Target, a hydrocarbon binding protein from Bacillaceae: MSGYEQWKQTSISAFSDFLFRQELLPNLFGKETPFILYWAGKDLARKYPLATMDDVIAFFEHAGWGNLSLLEEKKDSCEFQLDGSLVAMRFDYSGECTFQLEAGFLAQQFEQQKGYVTEAFEQQKRRTKTVLFTVKWDRKDKS

Starting design, an 86-residue minibinder: GHRSVEETVRALIAYVRREQPDAHPLALAILRRELRRQAPRLLRRIDEDAERAEDQIDTIVFSLALFLGTDDEAALRRAVLEAVGQ

The two are predicted to dock like this:
């Protein structure tokens, strides 16, 4: 992360993100876009390993993905909420959207930090314009 | 026993191609890569204790469900078990 400080501090319009996420990628990958993005998110997390969950939350902000907050932590799972203006704007768009890139990234960061095979499930809450991520791991299944 | 890693991956890809004949080539390549990572863990768990393999089956079912856009986990579990030769 240290080599990317200028990138993290430079802003672009939300329209740039919309063109990439909502137009270009779905057009290139079709209906498998959510699957491709989930695994791309895991690959990205392998390239940018983070030591703590606070670092993951900060990465979400720096990446422009939104405000990530922990809602609940259980023995074999935890829940996060994603919100923010860009997230809300994606829900205001009439087409489908996916947050599987964020889900895959989050799952892989947990797996790297905890050492157990981990997956993440997204649930889109259109009424509140938020995303719920349920991160689940099995303590019997070391990665 | 069970099939080899290569036989298992081939069987799962064949299943996916039958379910979604027009799947994007990149998605198939990614799925193949990830199945090759996950299948050895599943097969090892089956060799140790078939009951302990359930979480590894769940991991593969998740990948297939996301790929196919389906929530029919029972059918996916059956497909995984058939692919490993169980």
């Amino acid at each position: 992360m240290s080599g990317y400080e200028q990138w993290k501090q430079t802003s672009i319009s939300a329209f740039s993100d919309f063109l990439f996420r909502q137009e270009l990628l779905p057009n290139l990958f079709g209906k498998e876009t959510p699957f491709i993005l989930y695994w791309a998110g895991k690959d990205l997390a392998r390239k940018y390993p983070l030591a703590t969950m606070d670092d993951v939350i900060a990465f979400f902000e720096h990446a422009g993905w939104g405000n990530l907050s922990l809602l609940e932590e259980k023995k074999d799972s935890c829940e996060f909420q994603l919100d923010g203006s860009l997230v809300a704007m994606r829900f205001d768009y009439s087409g489908e959207c996916t947050f599987q890139l964020e889900a895959g990234f989050l799952a892989q960061q947990f797996e790297q930090q905890k050492g157990y095979v981990t997956e993440a499930f997204e649930q889109q809450k259109r009424r509140t314009k938020t995303v719920l991520f349920t991160v689940k791991w099995d303590r019997k299944d070391k990665s | 026993g069970h099939r080899s890693v290569e036989e298992t991956v081939r069987a799962l890809i064949a299943y996916v191609r039958r379910e979604q004949p027009d799947a994007h080539p990149l998605a198939l390549a990614i799925l193949r890569r990830e199945l090759r990572r996950q299948a050895p863990r599943l097969l090892r768990r089956i060799d140790e204790d078939a009951e302990r393999a359930e979480d590894q089956i769940d991991t593969i079912v998740f990948s297939l469900a996301l790929f196919l856009g389906t929530d029919d986990e029972a059918a996916l579990r059956r497909a995984v078990l058939e692919a490993v030769g169980q």

The site is a helical surface of the target that presents the hydrophobic and aromatic residues F29, F35, I36, Y38 and W39. It is bordered by a loop carrying K31 and E32, a strand carrying E119 to F121, and a charged loop running from D138 to K142. The binder meets it with helices 2 and 3 and the loop that precedes helix 2. Every structure and effect described here is computed, and none comes from a binding measurement. Each design is compared with the baseline, meaning the best design up to that point.

The first design carries E73T in binder helix 4, where E73 has no stable contact with the target. Predicted binding is improved, and the mutation enters the baseline. T73 makes no stable contact either, so the interface contacts do not explain the gain.

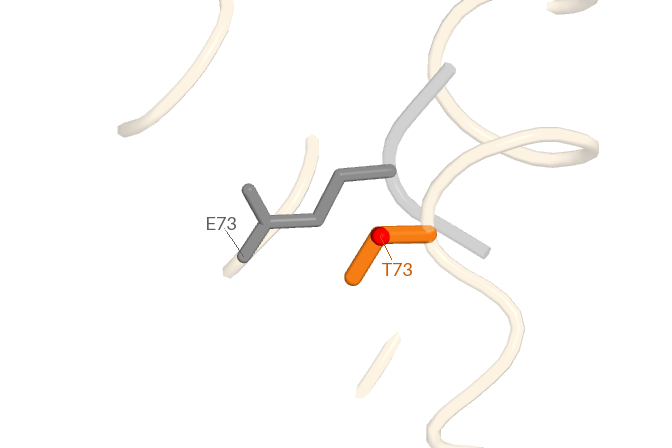
E73T is shown with the old side chain gray and the new one orange; target residues, blue in these close-ups, are too distant to appear here. The close-ups each come from a single predicted structure, whose polar contacts are dashed; the text goes by what most predictions agree on, which may be fewer bonds.

E34A and L66D are introduced together. In helix 2, E34 rests against target W39, while L66 in helix 3 sits among target P34, F35, Y38 and Q100. The pair gives a large predicted loss and is discarded. The binder can no longer be placed on the target with confidence. Burying a carboxylate in a largely nonpolar pocket is a likely cause, although the effect of L66D cannot be separated from that of E34A.

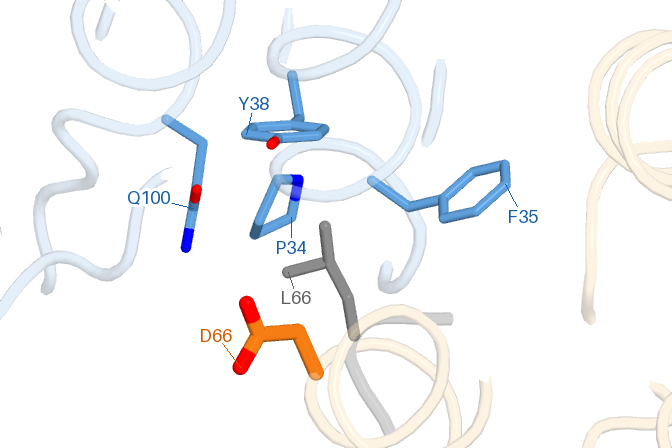
L66D is overlaid on the baseline pose beside target P34, F35, Y38 and Q100.

A27Y enlarges a helix 2 alanine that lies against target E32 and I36. Predicted binding is sharply reduced, and A27 stays. No reliable binding mode emerges, which suggests that the helix approaches the target too closely here to admit a phenol ring.

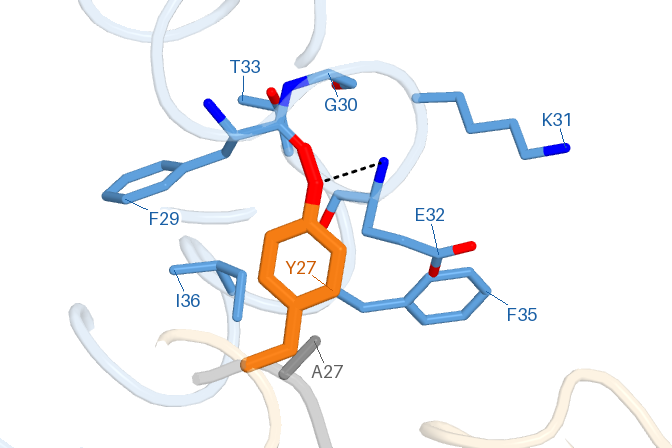
A27Y is shown with target F29 to T33, F35 and I36.

A27W places tryptophan at the same contact with target E32 and I36. The result is a large predicted loss, leaving the baseline as it is. The complex is again uncertain, and both results fit a space that holds a methyl group but not a bulky aromatic.

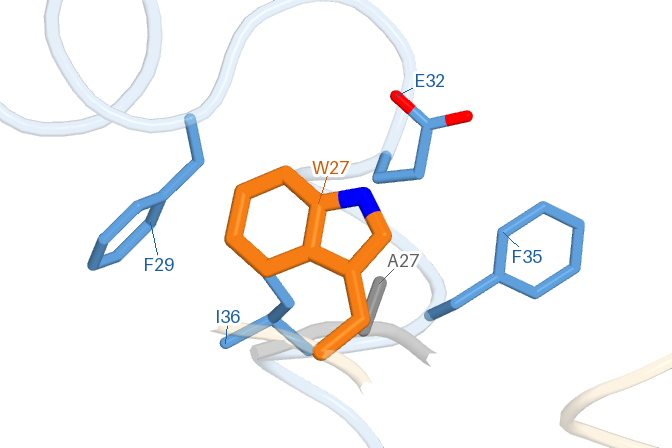
A27W appears beside target F29, E32, F35 and I36.

The next design combines D55G and S63Q in helix 3. D55 lies against the similarly charged target D138, and S63 only grazes target F35 and W39. This yields a predicted gain, and both mutations are carried forward. G55 has little contact with D138, Q63 packs against W39, and binder T59 now meets target E119. Relief of charge repulsion and fuller packing are both plausible reasons, but neither mutation is tested alone.

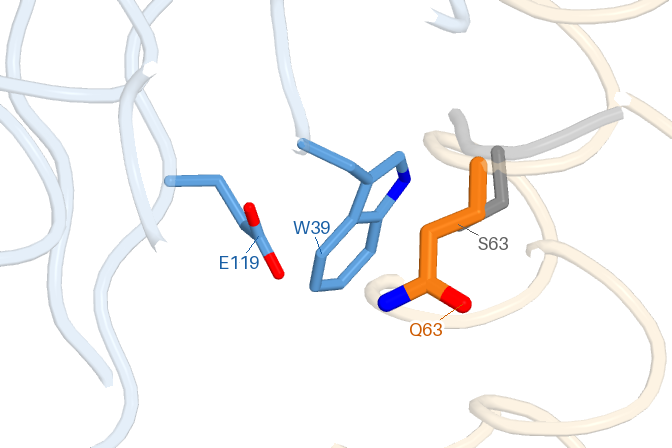
S63Q is shown with target W39 and E119.

H24V alters the loop before helix 2. H24 hydrogen bonds to the backbone of target L28, contacts F29 and E32, and bonds to E32 through its own backbone. Predicted binding falls steeply, so the mutation is dropped. The variant has no dependable pose. A short, branched valine cannot supply a side-chain hydrogen bond, and its introduction probably loosens an anchor for this loop.

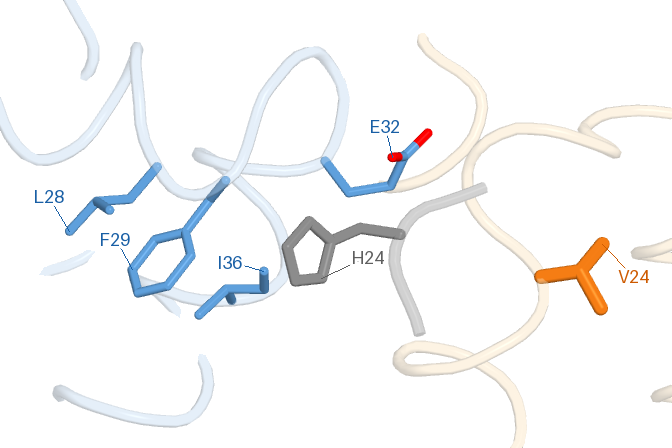
H24V is superimposed on the baseline pose near target L28, F29, E32 and I36.

In helix 2, L31V shortens a leucine that packs against target F35. A large predicted loss follows, and L31 is retained. V31 still touches F35, so the contacts alone do not account for the size of the effect. Valine may fill the space less completely, and its β-branched side chain is less suited to a helix.

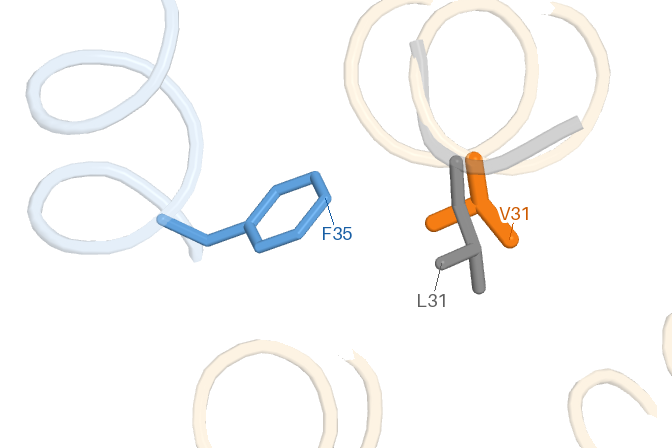
L31V is shown next to target F35.

E34W replaces the helix 2 glutamate that rests on target W39. Predicted binding is improved, and this design becomes the baseline. W34 keeps the W39 contact. Elsewhere, binder Q63 gains a hydrogen bond to W39 and binder F62 reaches target A120, while binder I30 loses contact with target I36. An indole likely offers W39 a broader, less polar packing surface than glutamate does.

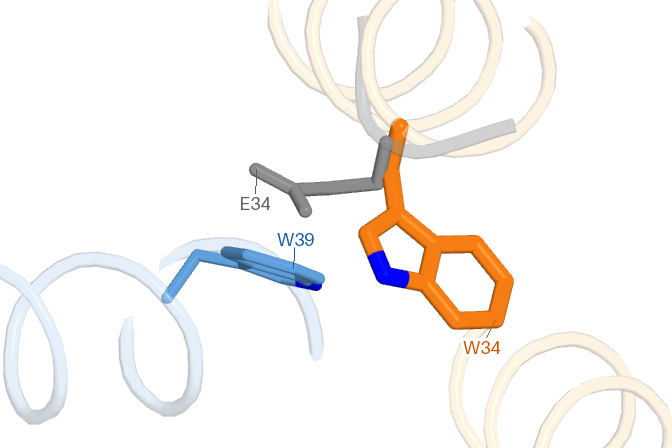
E34W appears alongside target W39.

I30K puts a positive charge in helix 2, where I30 contacts target F35 and W39. The design shows a predicted loss and is set aside. K30 keeps both contacts and forms a salt bridge with target D43, and binder R45 pairs with target D141. These ion pairs apparently fail to repay the cost of replacing a compact hydrophobic group with a flexible, charged one beside the aromatic rings.

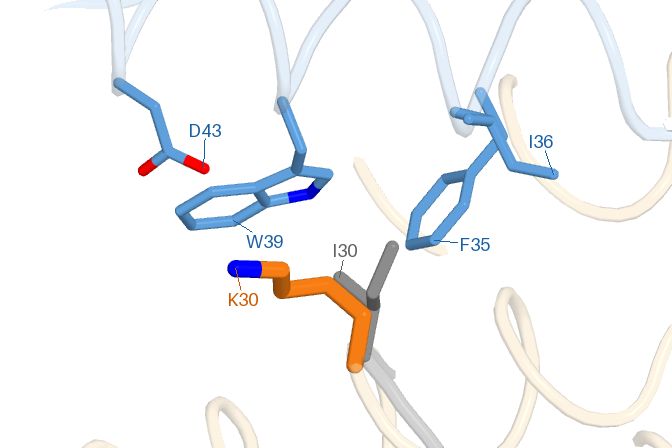
I30K is shown among target F35, I36, W39 and D43.

A23D is paired with R41Y. The loop residue A23 brushes target E32, and R41 in helix 2 forms a salt bridge with target D141. Predicted binding is greatly reduced, and neither mutation is kept. D23 brings a negative charge close to E32, while Y41 trades the salt bridge for packing against target V117 and D141 and a hydrogen bond to the K142 backbone. The wider interface also shifts. Binder W34, R44 and R45 gain interactions with target E119, D141 and K140, respectively, but binder H24, A27 and F62 lose theirs with target L28, F35 and Y38. Repulsion, the lost R41 salt bridge or both may displace the binder from its helical contacts.

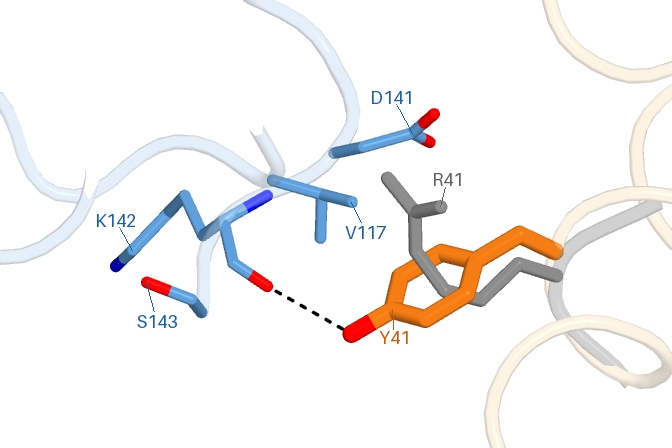
R41Y is shown with target V117, D141, K142 and S143, with the baseline binder laid onto the new pose.

H24Q revisits the loop histidine, which hydrogen bonds to target L28 and E32 and leans on F29. The outcome is a predicted loss, so H24 remains. Q24 preserves these interactions and also packs against E32, and binder D22 gains a salt bridge to target K31. The contacts thus offer no clear cause. Retained hydrogen bonding may explain why glutamine costs less than valine, while the flat, rigid histidine ring may fit better than either.

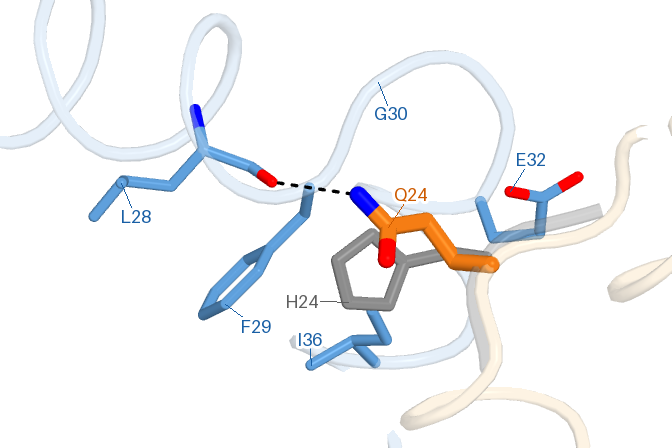
H24Q appears with target L28, F29, G30, E32 and I36.

L31F introduces an aromatic ring where helix 2 meets target F35. Predicted binding is essentially unchanged, and the baseline keeps leucine. F31 also contacts F35, and binder Q56 gains a hydrogen bond to target D141. Taken with L31V, this suggests that the position needs a hydrophobic side chain of sufficient reach, with no added benefit from aromaticity.

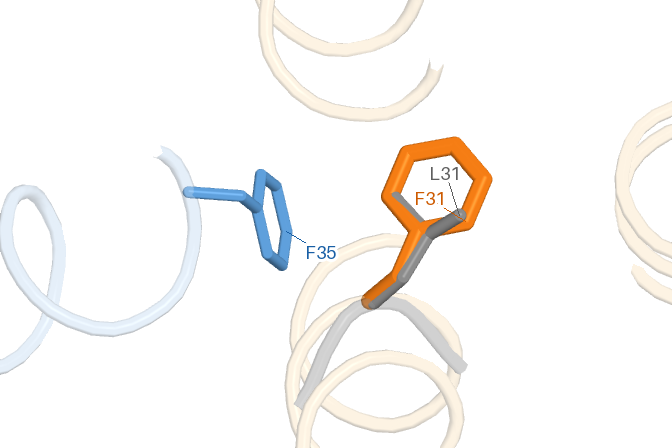
L31F is shown beside target F35.

D22R reverses the charge of a loop residue in marginal contact with target E32. There is no appreciable predicted gain or loss, and the mutation is not adopted. R22 is just as peripheral, probably too loosely associated with E32 for the opposite charges to matter.

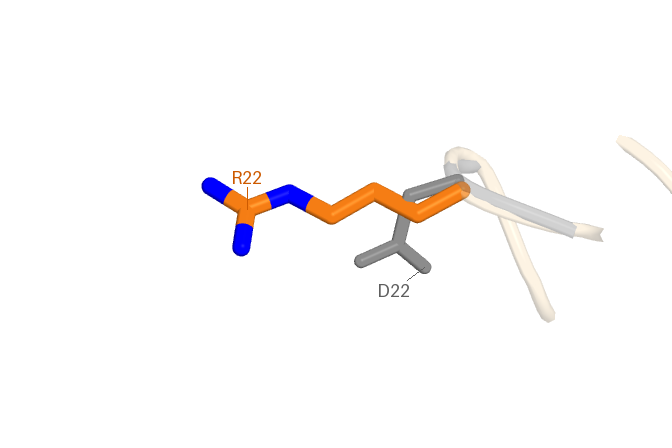
D22R is shown with no target residue near enough to be drawn.

Another design joins A23G in the loop with F67I in helix 3. A23 lightly touches target E32, whereas F67 packs against both E32 and F35. Predicted binding is reduced, and the baseline stands. G23 remains marginal, and I67 keeps F35 but no longer reaches E32. Binder F62 also loses target A120, although binder Q56 gains a hydrogen bond to target D141. The smaller side chain at position 67 and a more flexible loop could each contribute.

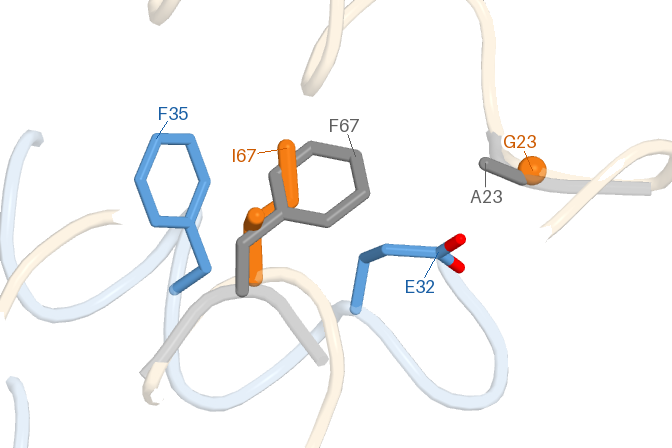
F67I and A23G are shown with target E32 and F35.

R45Q replaces a helix 2 arginine that hydrogen bonds to the backbone of target K140. Predicted binding stays about level, and R45 is left in place. Q45 has no persistent target contact, which implies that this bond at the edge of the site contributes little, perhaps because water competes for it.

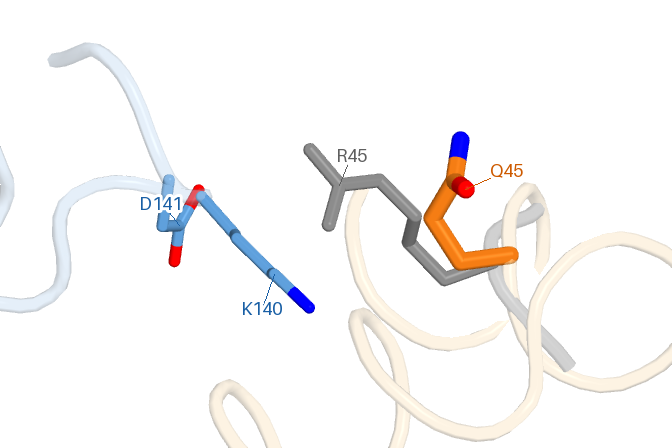
R45Q appears near target K140 and D141.

Q63R changes the helix 3 glutamine that packs against target W39 and hydrogen bonds to W39 and E119. It produces a predicted loss and is not carried forward. R63 leaves W39, forming a salt bridge with E119, packing against Y38, and hydrogen bonding to target Y38, Q100 and the A120 backbone. Binder I30 regains target I36, and binder R45 and R52 pair with target D141 and D138. However, binder F62 loses its packing against Y38, E119 and A120. The arginine probably crowds out its neighbor, and the added polar interactions do not appear to compensate.

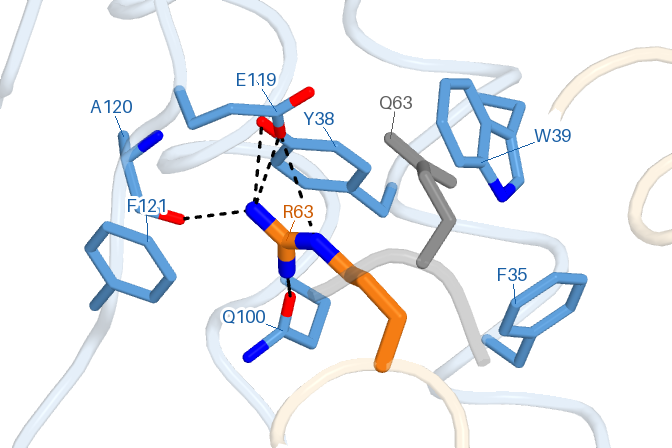
Q63R is shown among target F35, Y38, W39, Q100 and E119 to F121.

The best design overall carries E34W, D55G, S63Q and E73T. It shows a large predicted gain over the starting design, and its interface is modelled with confidence.

Final sequence: GHRSVEETVRALIAYVRREQPDAHPLALAILRRWLRRQAPRLLRRIDEDAERAEGQIDTIVFQLALFLGTDDTAALRRAVLEAVGQ

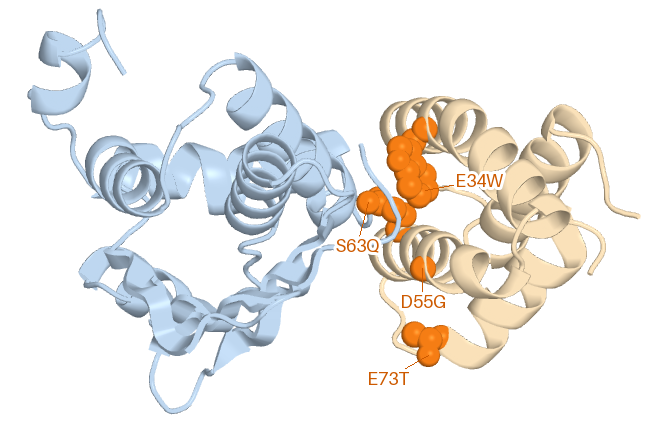
The whole final complex is shown with the target pale blue, the binder pale orange and the mutated side chains as orange spheres.

The predictions favor a binder that covers the target's aromatic helical surface with closely fitted nonpolar side chains. In binder helix 2, L26 covers target F29 and I36, position 27 stays small, and position 30 stays hydrophobic. Leucine or phenylalanine at position 31 meets target F35, and tryptophan at position 34 meets target W39. In helix 3, F62, L66 and F67 supply the main packing, and glutamine at position 63 bonds to target W39 and E119 while leaving room for F62. Histidine is the preferred loop anchor among the residues tried at position 24. G55, favored together with Q63, removes an acid beside target D138, while T73 helps for no evident interface reason. Binder positions 22 and 45 tolerate the mutations tried.

The same predictions argue against bulky aromatics at binder position 27, valine at 24 or 31, lysine at 30 and arginine at 63. On the weaker evidence of paired mutations, they also discourage an acid at 23 or 66 and the replacement of R41 or F67. New salt bridges and hydrogen bonds are not expected to improve binding to this target when they come at the expense of hydrophobic fit.